# Reading Mutations in a Nanobody Against an HPt Domain-Containing Protein

The target is an HPt domain-containing protein from Caulobacteraceae. HPt domains typically relay phosphoryl groups in bacterial signaling. The binder covers a mostly helical surface plus a loop near the start of the chain: greasy patches, a stretch of very small residues, and charged side chains around them. No lab measurement stands behind what follows: structures and outcomes alike are computed, each effect being called from how a structure prediction model scores the interface.

Target sequence: MTTADPLAPLRAKFLVRVADDLARLRAADTSMKDRHYIVHRLAGAAGVFGYAGVTDLARDLDDLLLDQGEAPPEAFAELIAALEGLG

The binder is a nanobody, a single antibody domain that grips mainly through three loops, CDR1 to CDR3. Numbering simply counts along each chain.

Starting nanobody, the first baseline: EVQLVESGGGVVQPGGSLRLSCAASGSVSSDNTMAWYRQAPGKQRELVALIDRVDDDLSADSVKGRFTISRVNAKDTVYLQMNSLRPEDTALYYCYMYRLPGRGYYDYWGQGTLVTVSS

Modelled complex:
Amino acid sequence: MTTADPLAPLRAKFLVRVADDLARLRAADTSMKDRHYIVHRLAGAAGVFGYAGVTDLARDLDDLLLDQGEAPPEAFAELIAALEGLG
Amino acid sequence: EVQLVESGGGVVQPGGSLRLSCAASGSVSSDNTMAWYRQAPGKQRELVALIDRVDDDLSADSVKGRFTISRVNAKDTVYLQMNSLRPEDTALYYCYMYRLPGRGYYDYWGQGTLVTVSS
């Protein structure tokens, strides 16, 4: 049931982009630079659509990547799980 | 405190073009997502286009190929180029900013600029 949602046209496009992002985050050969790009973009955009859990995880991971240039696999796993939950 | 100021609205004939601007002022210091919403008479406000922190944009299918969102990153200024305007594009257009400072977030709305498409 998605009628009358004023965000619906762009929400659908955002979720298509998320599906692509998930595939790239899951792929073993995706560079840390490309992973950081995806995380950085998610931190800004997900909040527009009200996905606060994704926003918080992406912001924290973005900050870690900016500070250290890398992050533990479990941090990416948490974000991936939250993205899978968007549906 | 951030203030969003829209400009560029007006009356235009079908098939015409307008360029809307939205300038952020005040204490704006970081990357943000900016967007345009519109509200036509008797309809719900709808998200039309957004541009994210890395300048990737999304737009509604109803305006695909006709409207282009862009921005000047150094000034947190966003534009909406509207081409091939139709009467159904008549609406009050609102600028929106989503800002992710520290551990919280803020959203800001402009007052709106009116676009009227009629002959």

On the target, L7, L10, F14, V48 and F49 are greasy, A43, G44, A45 and G47 are small, and K13, R17, R41 and R59 are positive. In the baseline, the binder's CDR2 lies over the first group and several of the charges, while CDR3 reaches the small residues and R59.

1. If you can, please tell me: with the T33D/R53Y/D56E mutant, does the binder become less sticky toward the target? Yes, less sticky, by prediction, and the baseline stays. In CDR1, T33 hydrogen-bonds to the backbone of the target's G44 and rests on V48. In CDR2, R53 pairs with D62 and bonds to the backbone of H40, while D56 pairs with R41. The model cannot settle the mutant's pose, so no new contacts can be read. Tyrosine lacks arginine's positive charge, so losing the D62 pairing may contribute, but the three mutations are not separated.

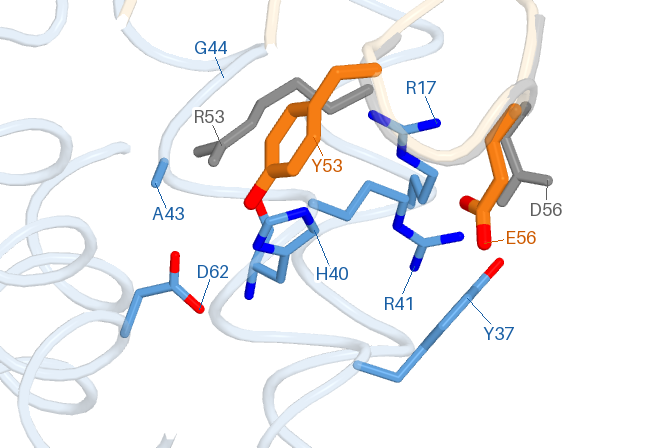
Close-up of R53Y and D56E laid onto the earlier design's pose, with the old side chains gray, the new ones orange and target residues including H40, R41 and D62 blue. Dashes in these pictures mark polar contacts in a single prediction; a bond that most other predictions lack is treated as absent in the text.

2. Gain, loss or no change from T33H/L50F? Loss, in the prediction, so the baseline holds. L50, in CDR2, sits against the target's L10 and V48, and T33 is the CDR1 residue beside G44 and V48. Both replacements are larger, and the mutant's placement is uncertain. Perhaps the added bulk fits poorly, though the pair cannot say which mutation matters more.

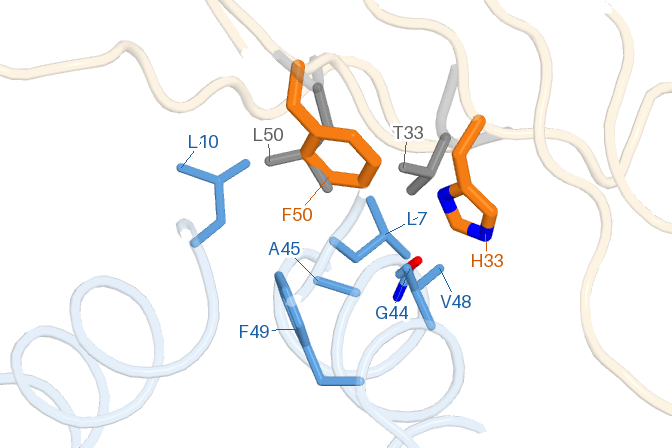
Close-up of T33H and L50F near the target's L10, G44 and V48.

3. Is D52L a gain-of-affinity substitution? No, predicted affinity is about unchanged, and the baseline is kept. In CDR2, D52 forms a salt bridge with the target's R17 and lies against R41. L52 gives up that charge and only lightly meets F14, R41, A45 and F49. The whole pose shifts: T33 loses its bond to the G44 backbone, while N32 gains one to H40. Greasy neighbors may offset the lost salt bridge, which would fit a result this even.

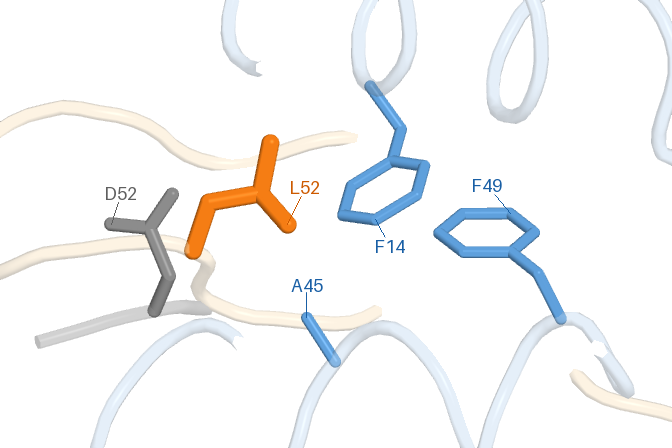
Close-up of D52L, the old binder laid onto the new pose, with the target's F14, A45 and F49.

4. Report the expected binding outcome of D52N/G102D relative to the baseline. Likely impaired, so the baseline remains. D52 is the CDR2 partner of the target's R17; G102, in CDR3, bonds through its backbone to R59. The model commits to no clear pose for the mutant. N52 is neutral and cannot keep the salt bridge, yet D52L loses it too at no predicted cost. The side chain added at G102 may therefore matter, but this pair does not isolate it.

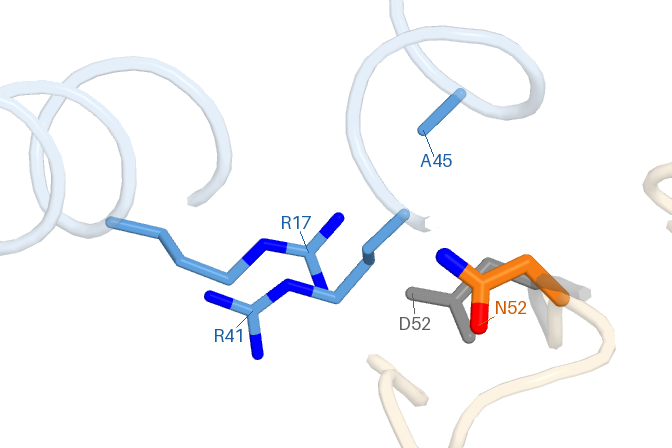
Close-up of D52N laid onto the earlier design's pose, with the target's R17, R41 and A45.

5. Would the binder bind better or worse after Y98F? Better, and by a large margin in the prediction; this mutant becomes the baseline. Residue 98, in CDR3, rests on the target's G47 and V48 both before and after. The mutation removes only a hydroxyl, so a plausible reason is that this greasy spot suits a plain aromatic ring. Elsewhere, G104 gains a backbone bond to R59 and Y105 one to the backbone of A52, while T33 loses its bond to G44 and L50 its contact with L10.

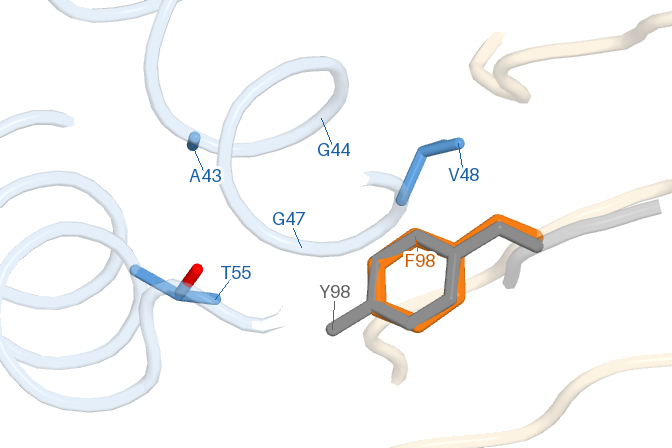
Close-up of Y98F beside the target's G47 and V48.

6. With G102T/R103D/Y105V, all in CDR3, does the binder become less sticky toward the target? Yes, far less sticky, as modelled, and the baseline stands. G102 and R103 both bond through their backbones to the target's R59, R103 also pairs with D60, and Y105 touches A52, T55 and D56. None of the mutant's contacts can be trusted. D103 would put a negative charge where a positive one faced D60, a likely contributor, though three mutations share the result.

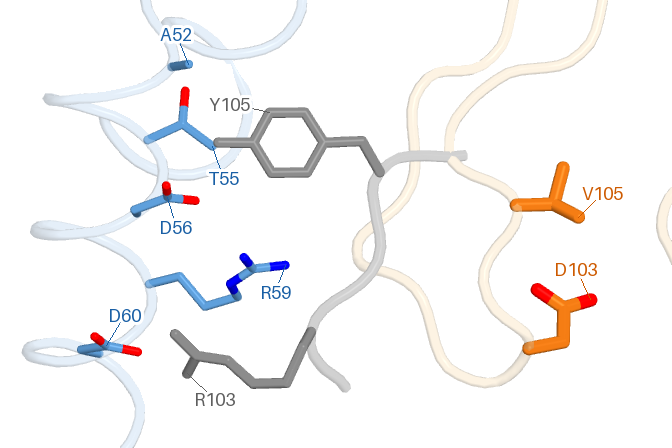
Close-up of R103D and Y105V laid onto the earlier design's pose, with the target's T55, D56, R59 and D60.

7. Gain, loss or no change from D31K/L58V? Loss, and a large one by prediction; the baseline does not move. D31, in CDR1, makes only slight contact with the target's H40, whereas L58, in CDR2, lies on L10 and F14. The mutant gets no reliable pose. Valine is smaller than leucine and may fill that greasy spot less well, but the charge reversal at 31 cannot be ruled out.

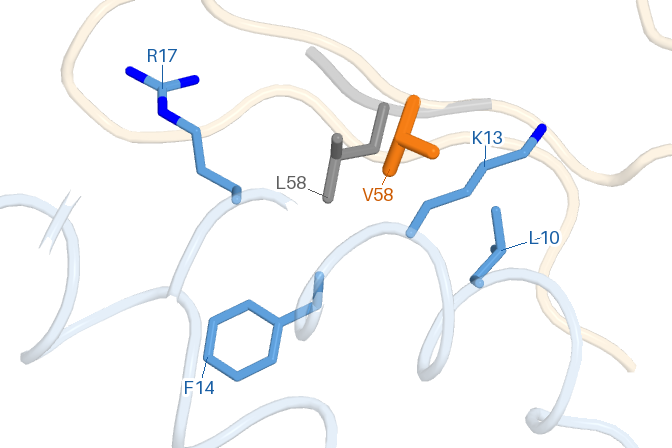
Close-up of L58V near the target's L10, K13, F14 and R17.

8. Is Y105H a gain-of-affinity substitution? No, it greatly reduces predicted affinity, and the baseline is retained. Y105, in CDR3, bonds to the backbone of the target's A52 and to D56, and rests on A52, T55 and D56. H105 keeps T55 and the D56 bond but loses the rest. Nearby, L100 leaves T55, G104 drops its backbone bond to R59 and L50 parts from V48. Histidine's smaller ring may reach less of the surface, though the surviving contacts leave the size of the drop only partly explained.

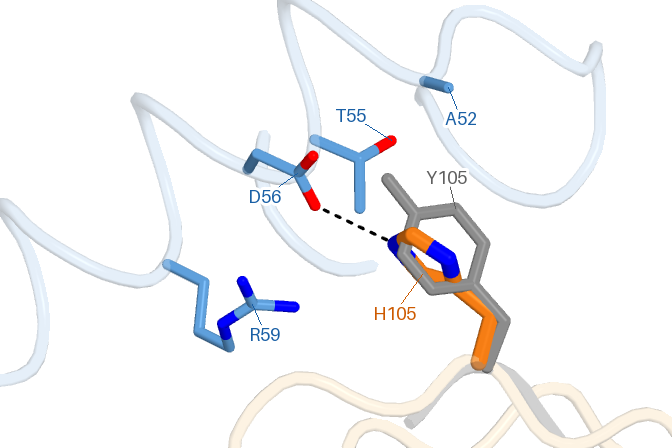
Close-up of Y105H with the target's A52, T55, D56 and R59.

9. Report the expected binding outcome of F98G/L100N/Y105A, again all in CDR3, relative to the baseline. Likely far worse, so the baseline carries on. F98 covers the target's G47 and V48, L100 sits on A43, T55 and R59, and Y105 reaches A52 and D56. The model finds no dependable arrangement for the mutant. Two large side chains shrink and a greasy one turns polar, so lost greasy contact is a reasonable inference, with no way to divide the blame.

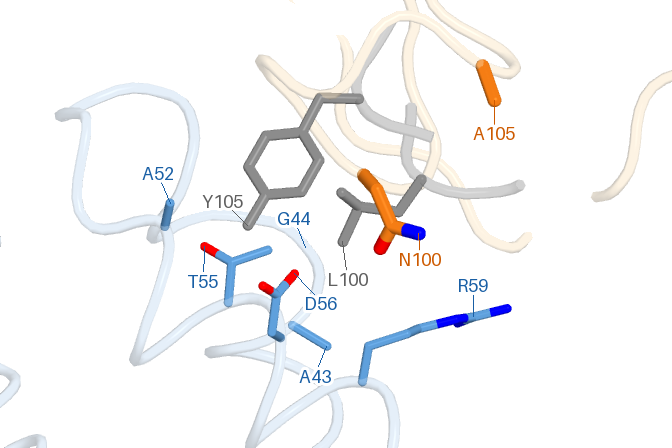
Close-up of L100N and Y105A near the target's A43, T55, D56 and R59.

10. Would the binder bind better or worse after T33D/D57I? Better, by prediction, and the pair joins the baseline. T33, in CDR1, rests on the target's V48; D33 rests on V48 and G44. Residue 57, in CDR2, has no steady contact before or after. Meanwhile L58 extends onto K13 and F49, and R53 trades its D62 salt bridge and G44 contact for one with R41. The wider greasy contact at L58 may help, but neither mutation can claim the gain alone.

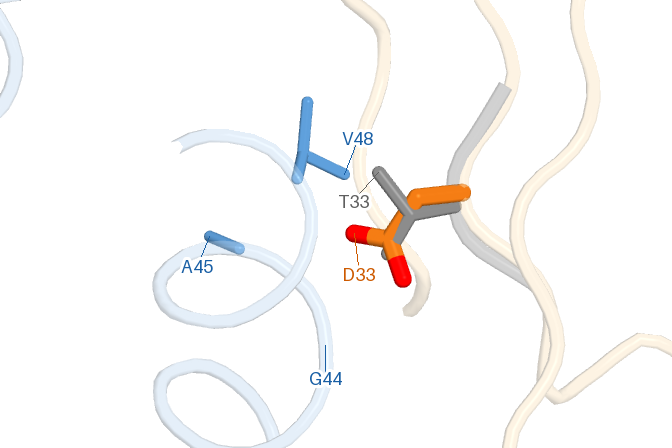
Close-up of T33D beside the target's G44, A45 and V48.

11. Does the D31E/F98L mutant make the binder less sticky toward the target? Yes, much less sticky, the model predicts, and the baseline survives. D31 only grazes the target's H40, while F98 now rests on G44, G47 and V48. The mutant's pose is unresolved. Leucine is greasy but has no aromatic ring, so the ring itself may matter at 98, although D31E comes along with it.

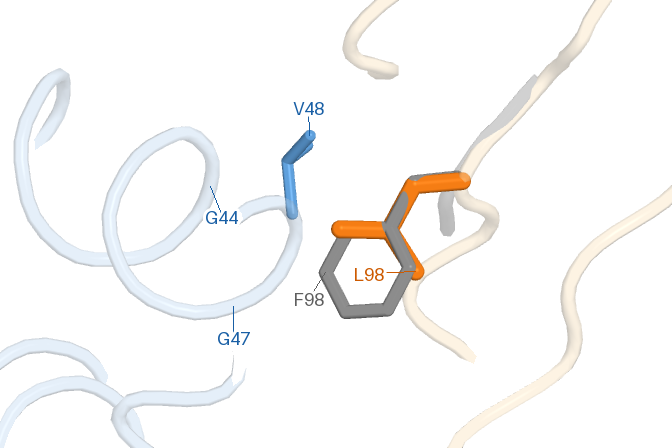
Close-up of F98L laid onto the earlier design's pose, with the target's G44, G47 and V48.

12. Gain, loss or no change from L100I/G104D? Loss, again large in the prediction, and the baseline is unchanged. In CDR3, L100 lies on the target's A43, T55 and R59, and both residues make backbone bonds to R59. The model is unsure where the mutant sits. Isoleucine is as greasy as leucine, so polarity cannot be the fault at 100; its different shape or the new side chain at 104 may be.

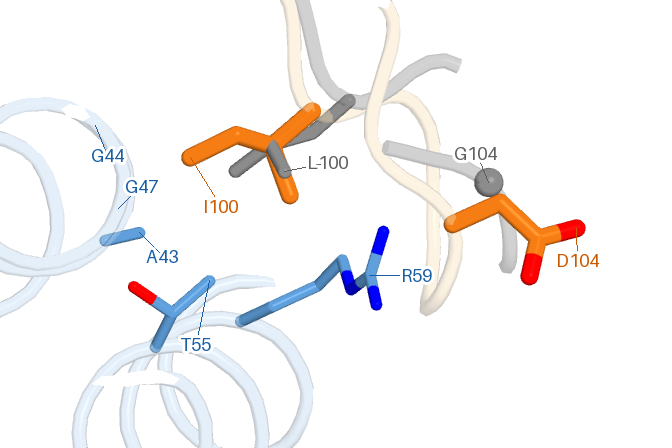
Close-up of L100I and G104D laid onto the earlier design's pose, with the target's A43, T55 and R59.

13. Is D52E/F98E a gain-of-affinity substitution? No, predicted affinity falls sharply, and the baseline persists. D52 pairs with the target's R17 in CDR2; F98 covers G44, G47 and V48 in CDR3. No trustworthy pose emerges. E52 keeps its negative charge, but E98 sets one against a greasy, uncharged patch, which is the likelier problem, though not an isolated one.

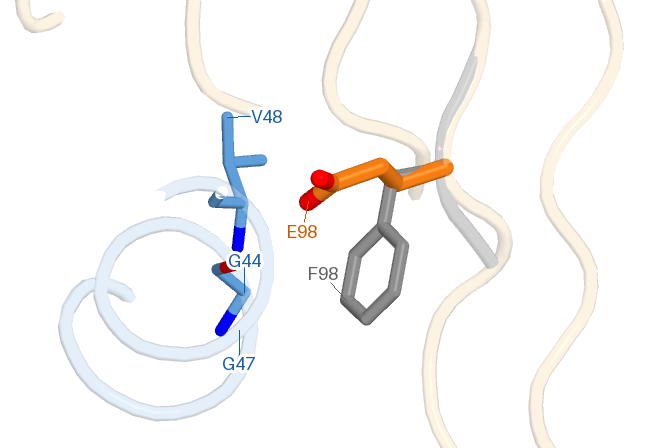
Close-up of F98E laid onto the earlier design's pose, with the target's G44, G47 and V48.

14. Report the expected binding outcome of V54A/F98Y/P101I relative to the baseline. Likely far worse, so the baseline is kept. V54, in CDR2, touches the target's Y37 and R41, and A54 still does. Y98 keeps F98's three neighbors, and position 101, in CDR3, has no steady contact either way. L50 loses V48 and L100 loses T55, while D33 gains a bond to the backbone of A45. The returning hydroxyl at 98 may hurt, mirroring the gain from Y98F, but the mutations are not separated.

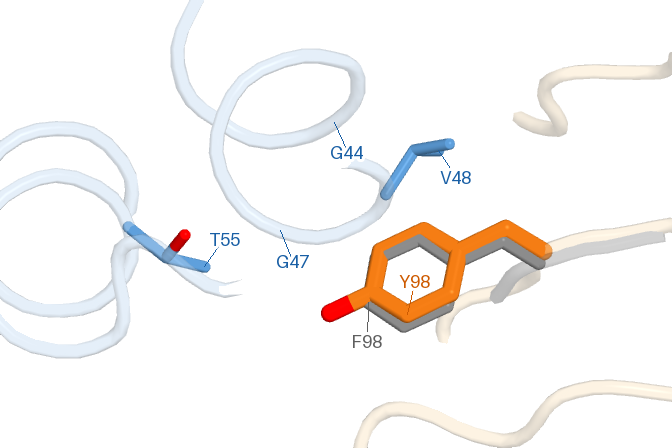
Close-up of F98Y with the target's G44, G47, V48 and T55.

15. Would the binder bind better or worse after P101R/Y105S/D107E? Better, as predicted, and this CDR3 trio enters the baseline. Y105 contacts the target's A52, T55 and D56; S105 merely brushes R59. Positions 101 and 107 have no steady contact before or after. The gains lie elsewhere: D33 bonds to the backbone of A45, R53 to the backbone of H40, and the backbone of S59 to K13. These may outweigh what Y105 gives up, but the contacts do not show which mutation brings them.

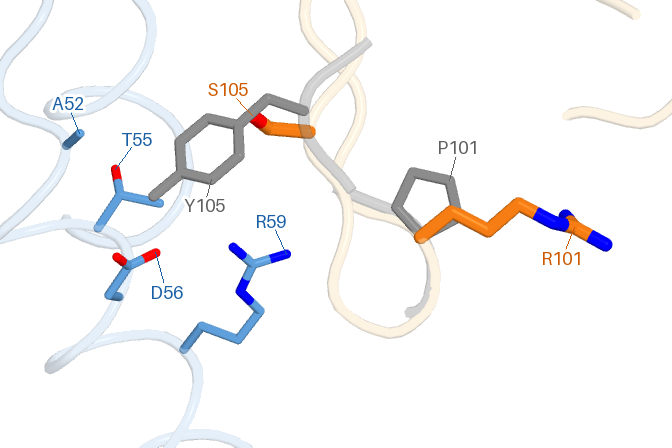
Close-up of P101R and Y105S with the target's A52, T55, D56 and R59.

16. With Y96W/L100Q, does the binder become less sticky toward the target? Yes, far less sticky, in the model's estimate, and the baseline remains. Both residues are in CDR3: Y96 rests on the target's V48, and L100 on A43, T55 and R59. The mutant has no well-defined pose. Glutamine puts a polar group where a greasy one sat, a plausible cause, but Y96W is untested alone.

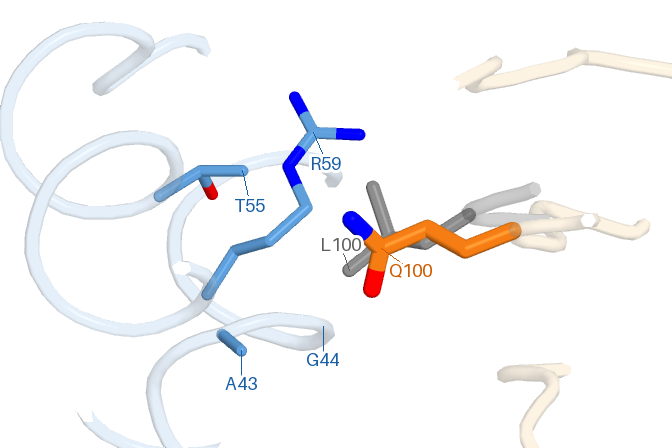
Close-up of L100Q laid onto the earlier design's pose, with the target's A43, G44, T55 and R59.

The overall best is therefore the baseline carrying T33D/D57I/Y98F/P101R/Y105S/D107E, predicted to bind far better than the starting nanobody.

Final nanobody: EVQLVESGGGVVQPGGSLRLSCAASGSVSSDNDMAWYRQAPGKQRELVALIDRVDDILSADSVKGRFTISRVNAKDTVYLQMNSLRPEDTALYYCYMFRLRGRGSYEYWGQGTLVTVSS

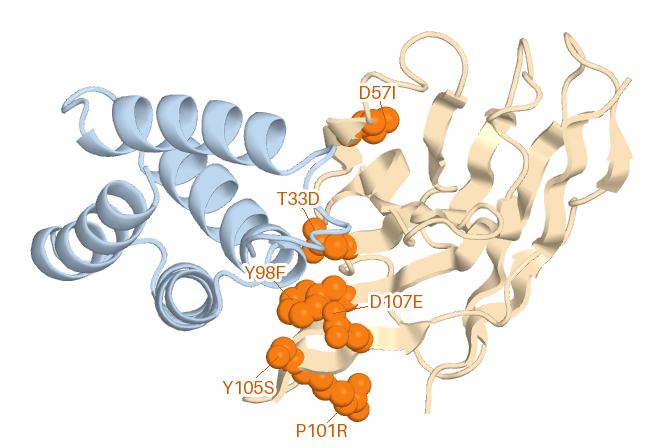
The whole final complex, with the target pale blue, the binder pale orange and the side chains that differ from the start shown as orange spheres.

What does this target want from a binder? The predictions favor phenylalanine at 98, against the target's G44, G47 and V48. Y98F is the clearest lesson because it stands alone; glycine, leucine, glutamate and tyrosine there all fall in losing combinations. They also favor leucine at 100, over A43, T55 and R59, where asparagine, isoleucine and glutamine fare badly, always in company. Leucines at 50 and 58 suit the greasy ground around L10, F14, V48 and F49, though their replacements are never tested alone.

Around that core, charge should match charge: D56 faces R41, D61 faces K13, and R53 holds the backbone of H40. D52 pairs with R17, but D52L suggests that this salt bridge is replaceable. Aspartate at 33 appears in both a losing and a winning set, so it is acceptable rather than proven. Position 105 depends on context: histidine alone is costly, yet serine sits within a winning trio. Best avoided, on present predictions, are polar or charged side chains at 98 and 100, and, more tentatively, any side chain at the glycines 102 and 104.